Biochemist: The target is the bacterial protein HicB: MNDMMQYKDYFGSIHYNDEDKIFYGQVEYIRSLISFEGEDVVSLRASFEEAIDDYLALCEEKGIEPEKPFKGSFNVRVGSQLHRQAALFAQRRGMNLNKLVTDALERYLKAESLENV

The starting minibinder is: GRYYLILLNSDSSKLKRESKGKYLYTASEKESLLITLVKKGTVELELLENDKSIAKLTKSSGSARLDNYEVKSRDEKNSFTIKDIDGNTFLFKV

Computed backbone of the complex, before any changes:
């Protein structure tokens, strides 16, 4: 996983533009755009945190539920053959398909976890 | 020195940073809104049709409208909100 800032369960990317001499980033893994800038690390972090607080306040003001990254549910297309194999395997083991997929993902990520994401 | 922009309920690919303090919102194939943070507390909006400027507004306080865009200053927070006809909301902090 790339280094990102974290605040109130949101993730902020970090980039630098040499032409403008500015650090910038955006909140990742949500549909709304939250973009922030700063001339140094301290001001970049401050911009990120203030942007999140203002986003949450704006959502509350408008009566909308704030978006959250990583809700734990996502759609994949694995093909009918693999889907059948996974479902039958889970049935034989007395587990549900969600548990099987969770276990498989955990094993794969653990096996592949070297520093950088 | 701190800036941020929030765009609620919209495709993030429609807004691009052009340079420090300058953002281009591509509302459609033919309409764009150029947003410039001119100085602390002042924003300039330029409405573009087919990449040609058709209207411009400079705002420091209070409320104003540029075409179908409503602009409001939030003086205590050093920020501005812009609302389009579809209800998309932009918030800028300078």
């Amino acid at each position: 996983m790339n280094d990102m800032m974290q605040y109130k369960d949101y993730f902020g990317s970090i980039h630098y533009n040499d032409e403008d001499k500015i650090f910038y980033g955006q909140v990742e893994y949500i549909r709304s755009l939250i973009s922030f800038e700063g001339e140094d690390v301290v001001s970049l972090r401050a911009s990120f945190e203030e942007a999140i607080d203002d986003y949450l306040a704006l959502c509350e003001e408008k009566g909308i539920e704030p978006e959250k990254p990583f809700k734990g549910s996502f759609n994949v297309r694995v093909g009918s053959q693999l889907h059948r194999q996974a479902a039958l395997f889970a049935q034989r083991r007395g587990m549900n398909l969600n548990k099987l997929v969770t276990d498989a993902l955990e094993r794969y990520l653990k096996a592949e976890s070297l520093e950088n994401v | 020195g701190r800036y941020y922009l929030i765009l609620l309920n919209s495709d993030s690919s429609k807004l691009k940073r052009e340079s420090k303090g300058k953002y281009l919102y591509t509302a459609s194939e033919k309409e764009s809104l150029l947003i410039t943070l001119v100085k602390k507390g002042t924003v300039e909006l330029e409405l573009l049709e087919n990449d040609k400027s058709i209207a411009k507004l400079t705002k420091s306080s209070g409320s104003a409208r540029l075409d179908n865009y409503e602009v409001k200053s939030r003086d205590e927070k050093n920020s501005f909100t812009i609302k389009d006809i579809d209800g998309n909301t932009f918030l800028f902090k300078v």

Structural biologist: Every structure and every effect on binding we discuss is computed, not measured.

Biochemist: What does the first trial, p.Thr81Val in the binder, do?

Structural biologist: It is predicted to be neutral. Valine replaces a hydroxyl with a methyl in strand 9, but neither residue keeps up any contact with HicB. The starting design remains the parent, the best design so far, on which the next mutation is made.

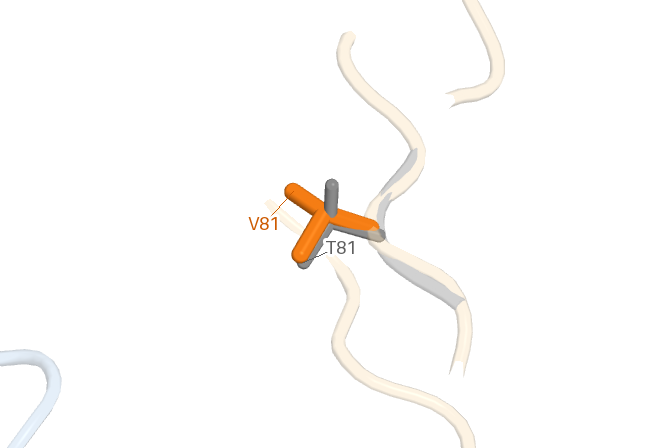
Close-up of p.Thr81Val, with the old side chain gray and the new one orange; target residues, blue when shown, are too distant to appear. Here and below, any dashes link polar atoms that lie close in one sampled model; the discussion ignores those that don't recur across predictions.

Biochemist: What about p.Ser19Arg, in strand 2?

Structural biologist: Predicted affinity is about the same, so the parent stays. Serine only grazes target Asp20, whereas arginine lies against it and forms a salt bridge. Binder Arg17 loses its own bridge to that aspartate, however, so one charge pair may simply replace another.

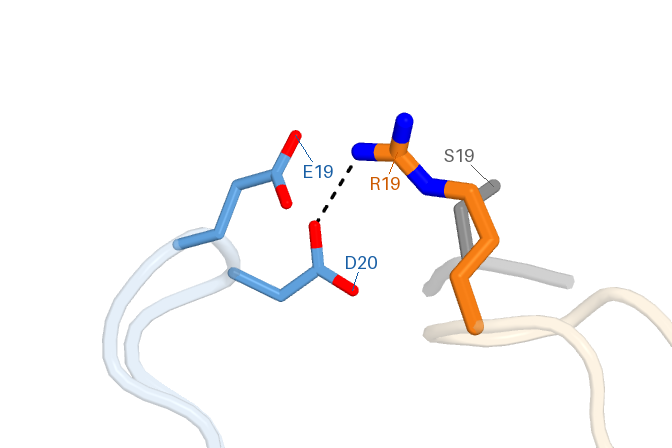
The p.Ser19Arg site with target Glu19 and Asp20.

Biochemist: How does p.Tyr4Lys fare in strand 1?

Structural biologist: It is predicted to impair binding and is dropped. The tyrosine rests against target Phe36 and the helix residues Ser47, Glu50, Ala51 and Asp54, and hydrogen-bonds to Asp54. With lysine there is no reliable model of the contacts. I infer that a flexible, charged chain cannot replace the broad ring, even with acidic residues nearby.

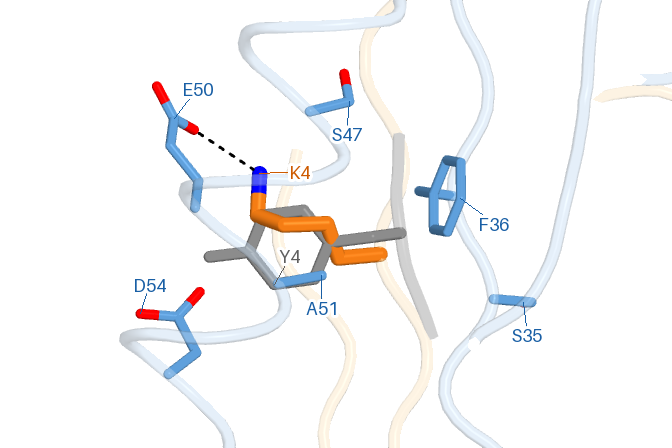
The p.Tyr4Lys site with target Phe36, Ser47, Glu50, Ala51 and Asp54.

Biochemist: And p.Leu7Asn, further along that strand?

Structural biologist: Predicted binding hardly changes, and leucine is kept. Both residues make a backbone-to-backbone hydrogen bond with target Leu33, and asparagine also leans against that residue. Pairing between strands uses main-chain atoms, which probably explains the tolerance.

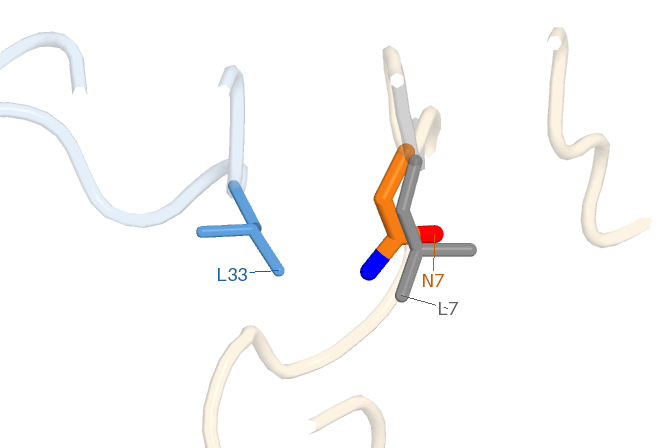
Mutation p.Leu7Asn beside target Leu33.

Biochemist: What happens with the same exchange at p.Leu5Asn?

Structural biologist: This too is predicted to be neutral. The backbone pairing with target Ser35 survives, and asparagine adds a hydrogen bond to that serine, while binder Lys77 gains a salt bridge to target Asp54. Such polar contacts may only repay the cost of displacing water. The parent is unchanged.

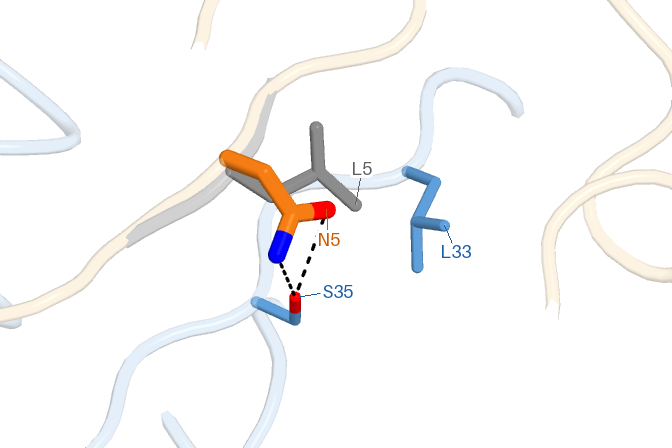
Mutation p.Leu5Asn with target Leu33 and Ser35.

Biochemist: Staying in strand 1, what does p.Tyr3Ile do?

Structural biologist: Predicted affinity increases, and this design becomes the parent. Tyrosine offers only a main-chain hydrogen bond with target Glu37. Isoleucine keeps it, nestles against Glu37 and adds a backbone hydrogen bond to target Ser47, while binder Arg2 gains contact with target Glu50. Beta-branched residues suit strands, so isoleucine may help seat this end of the binder.

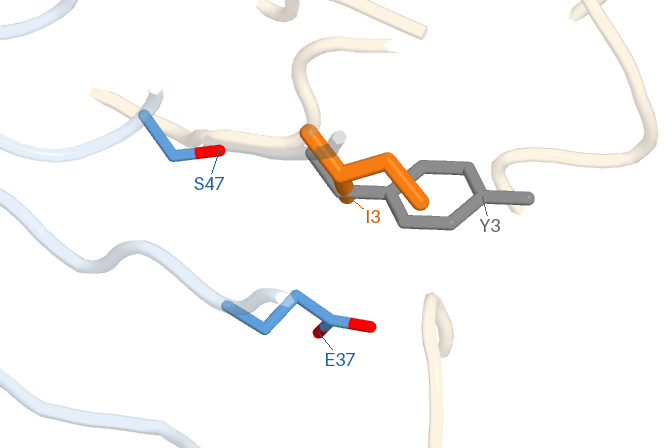
Close-up of p.Tyr3Ile with target Glu37 and Ser47.

Biochemist: On that new parent, what is the effect of p.Ser13Lys?

Structural biologist: Essentially none is predicted, so serine stays. Neither residue at this loop position engages HicB in a lasting way. The target has many acidic residues, but an added positive charge presumably needs a partner within reach to be useful.

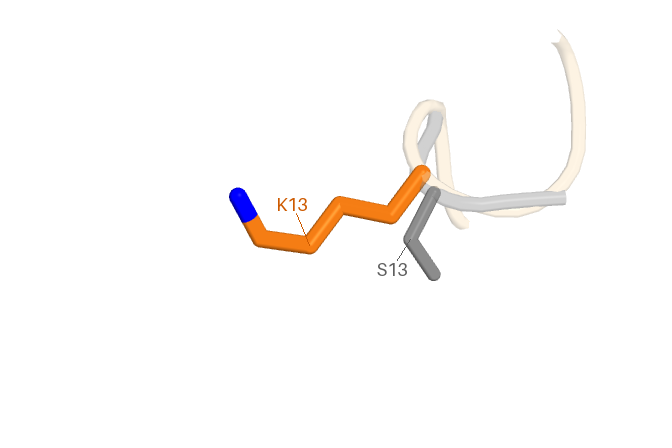
Close-up of p.Ser13Lys, with no target residue near enough to draw.

Biochemist: How about returning to position 4 with p.Tyr4Phe?

Structural biologist: That is predicted to be deleterious, and tyrosine is retained. Phenylalanine still touches target Phe36, Glu50, Ala51 and Asp54, but the hydrogen bond to Asp54 and the contact with Ser47 disappear. Since the residues differ only by a hydroxyl, this suggests that the site uses tyrosine's polar tip as well as its ring.

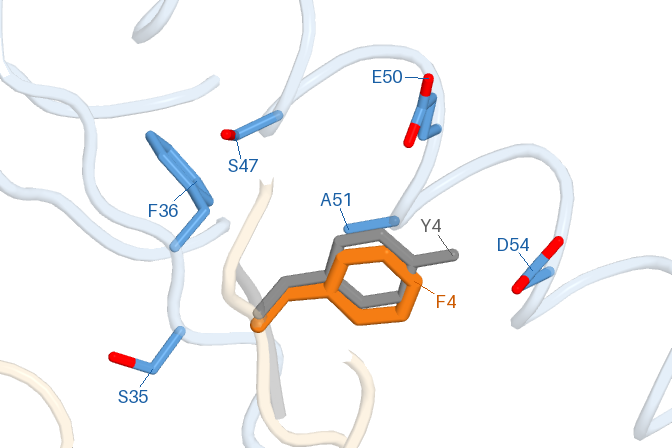
Mutation p.Tyr4Phe among target Phe36, Ser47, Glu50, Ala51 and Asp54.

Biochemist: What about p.Arg2Lys, in the loop before strand 1?

Structural biologist: Predicted affinity holds steady. Arginine lies against target Ala46 and Glu50 and forms a salt bridge with the glutamate. Lysine does the same and also reaches target Ser47. Either long, positive side chain seems to serve, and the parent keeps arginine.

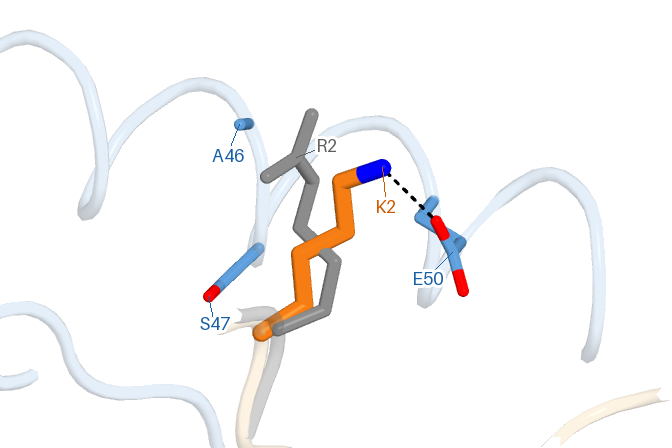
The p.Arg2Lys site with target Ala46, Ser47 and Glu50.

Biochemist: What comes of p.Ile6Leu, in strand 1?

Structural biologist: Predicted affinity decreases sharply, so it is discarded. Isoleucine sits between target Ile34, on a strand, and Asp54 and Tyr55, on a helix. Leucine keeps those neighbours and even adds target Ala51, though binder Gly21 loses a backbone hydrogen bond to target Glu37. The contacts hardly explain so large an effect. Since the residues are isomers, shape or strand preference may be responsible.

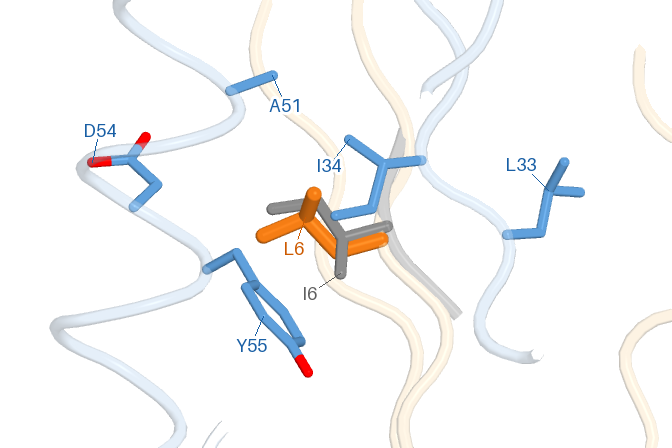
Close-up of p.Ile6Leu with target Leu33, Ile34, Ala51, Asp54 and Tyr55.

Biochemist: And p.Ile6Ser at the same position?

Structural biologist: It is predicted to impair binding severely, and isoleucine stays. The serine variant cannot be placed against HicB with any certainty, so I cannot describe its contacts. A small polar residue would plausibly leave the hydrophobic surfaces of target Ile34 and Tyr55 poorly covered.

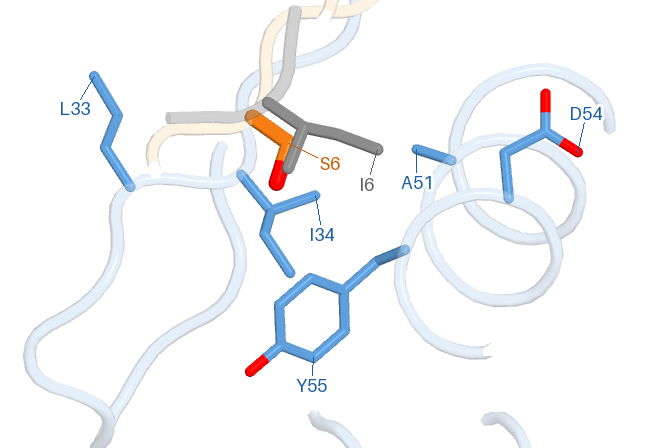
Close-up of p.Ile6Ser with target Leu33, Ile34, Ala51, Asp54 and Tyr55.

Biochemist: What does the charge reversal p.Lys83Glu do in strand 9?

Structural biologist: It comes out neutral in the prediction and is not kept. The binder's lysine sits near the like charge of target Lys62, and glutamate turns that into a salt bridge. Elsewhere, binder Arg17, Lys20 and Gly21 lose interactions with target Tyr24, Asp20 and Glu37, respectively. Those losses may offset the gain, or the bridge may be worth little.

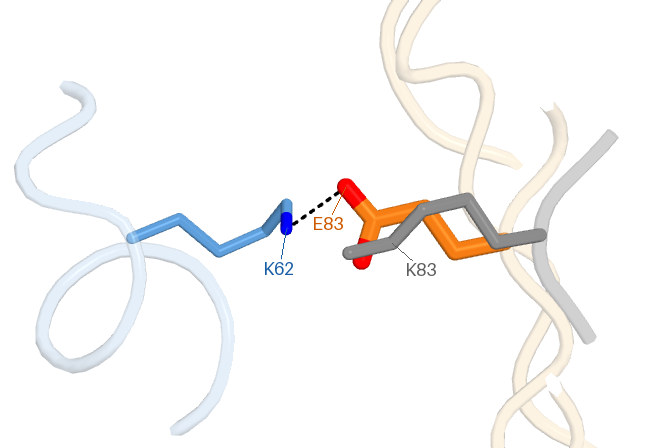
Mutation p.Lys83Glu beside target Lys62.

Biochemist: How does p.Leu37Arg fare, in the binder's strand 4?

Structural biologist: It is predicted to improve binding greatly, and it joins p.Tyr3Ile in the parent. Yet neither leucine nor arginine has a persistent contact with HicB. Hydrogen bonds appear elsewhere, from binder Tyr4, Asn9 and Tyr23 to target Glu50, Ser32 and Ser35, respectively, while binder Ile3 loses its backbone bond to target Ser47. An indirect effect on the binder's fold or seating is possible, but the contacts leave the cause unresolved.

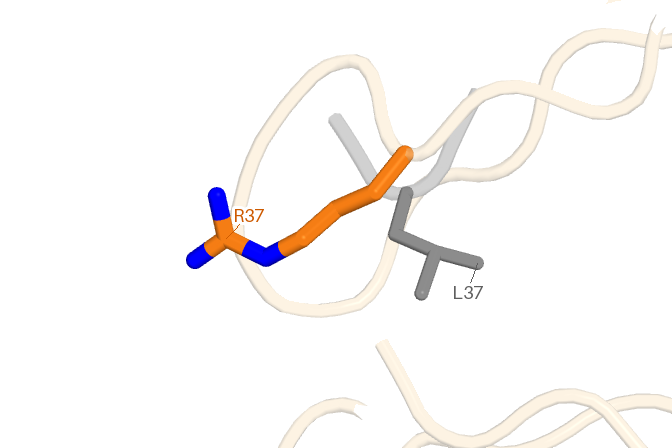
The binder's p.Leu37Arg site, with no target residue close enough to show.

Biochemist: With both mutations in place, what about p.Arg17Met in strand 2?

Structural biologist: Predicted affinity decreases, so arginine remains. Methionine preserves the contacts with target Tyr24 and Glu37 but cannot form arginine's salt bridge to Glu37. That points to the charge as the useful feature, beyond what a long side chain alone provides.

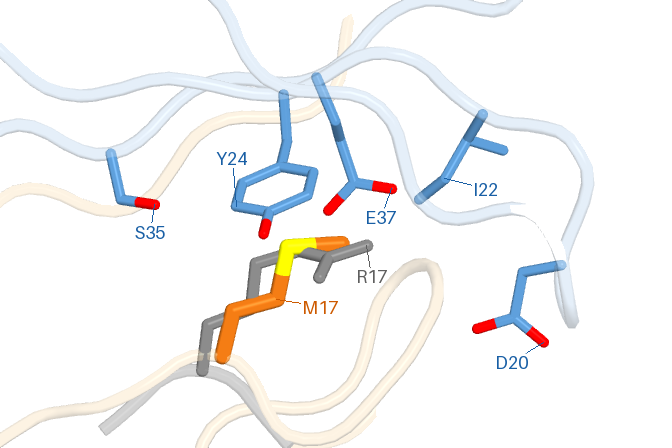
Mutation p.Arg17Met with target Asp20, Ile22, Tyr24, Ser35 and Glu37.

Biochemist: Back in strand 1, what does p.Leu5Ile do?

Structural biologist: The prediction shows no real change, and the parent stands. The main-chain bond to target Ser35 persists, although binder Tyr23 loses its hydrogen bond and packing with that serine. As with asparagine earlier, the backbone seems to matter more here than the side chain.

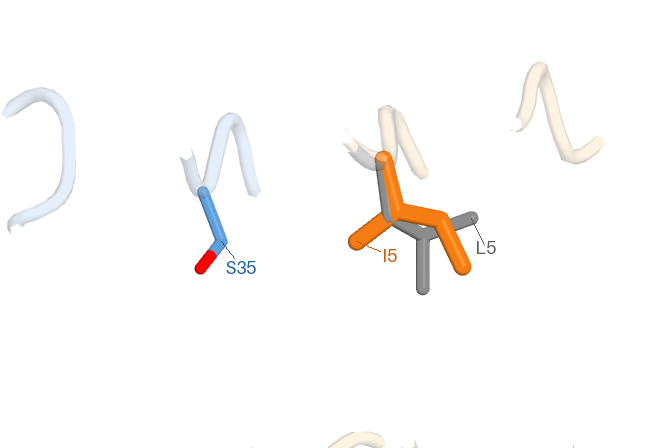
Mutation p.Leu5Ile beside target Ser35.

Biochemist: And next to it, p.Ile6Gln?

Structural biologist: It is predicted to be strongly deleterious and is rejected. Glutamine still touches target Ile34 and Tyr55 and adds a hydrogen bond to the backbone of Ala51. However, it loses contact with Asp54, and binder Asn9 loses a hydrogen bond to target Ser32. Burying an amide may be costly, but with leucine and serine also faring badly, the common explanation is probably a need for isoleucine's particular nonpolar shape.

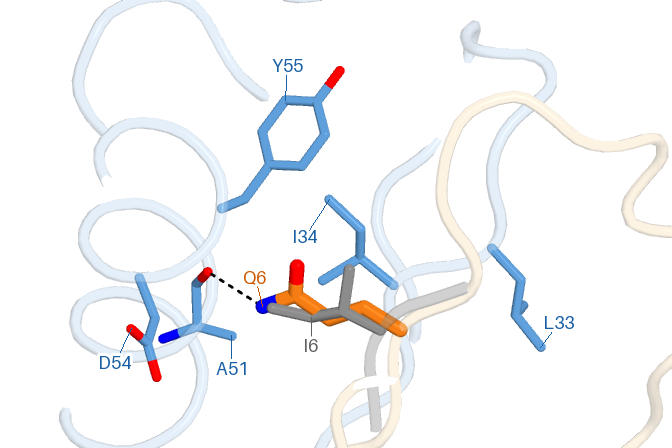
Close-up of p.Ile6Gln with target Leu33, Ile34, Ala51, Asp54 and Tyr55.

Biochemist: Which design is best overall?

Structural biologist: The one carrying p.Tyr3Ile and p.Leu37Arg. It is predicted to bind far better than the starting design, and its interface is modelled with confidence. Its sequence is: GRIYLILLNSDSSKLKRESKGKYLYTASEKESLLITRVKKGTVELELLENDKSIAKLTKSSGSARLDNYEVKSRDEKNSFTIKDIDGNTFLFKV

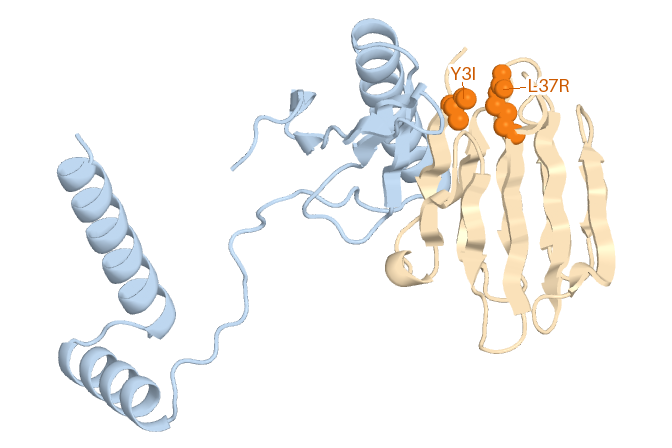
The whole final complex, with HicB pale blue, the binder pale orange and the side chains from p.Tyr3Ile and p.Leu37Arg as orange spheres.

Biochemist: So what does HicB want from a binder?

Structural biologist: The predictions favor a strand that pairs with the target's own, with binder positions 3, 5 and 7 bonding to the backbones of target Glu37, Ser35 and Leu33. Positions 5 and 7 tolerate the substitutions tried, while position 3 prefers isoleucine to tyrosine.

The side chains in between reach toward the target helix and are more demanding. Position 4 favors tyrosine, with its ring against target Phe36 and Ala51 and its hydroxyl available to Glu50 and Asp54. Position 6 favors isoleucine against target Ile34 and Tyr55.

Around that strand, the predictions favor binder Arg17 opposite target Glu37, and accept arginine or lysine at position 2 opposite target Glu50. They also strongly prefer arginine to leucine at binder position 37, despite its lack of direct contact.

They argue against removing Tyr4's ring or hydroxyl, neutralizing Arg17, or replacing Ile6, even with leucine. An extra hydrogen bond or salt bridge does not by itself raise predicted affinity, so each needs weighing against what changes across the rest of the interface.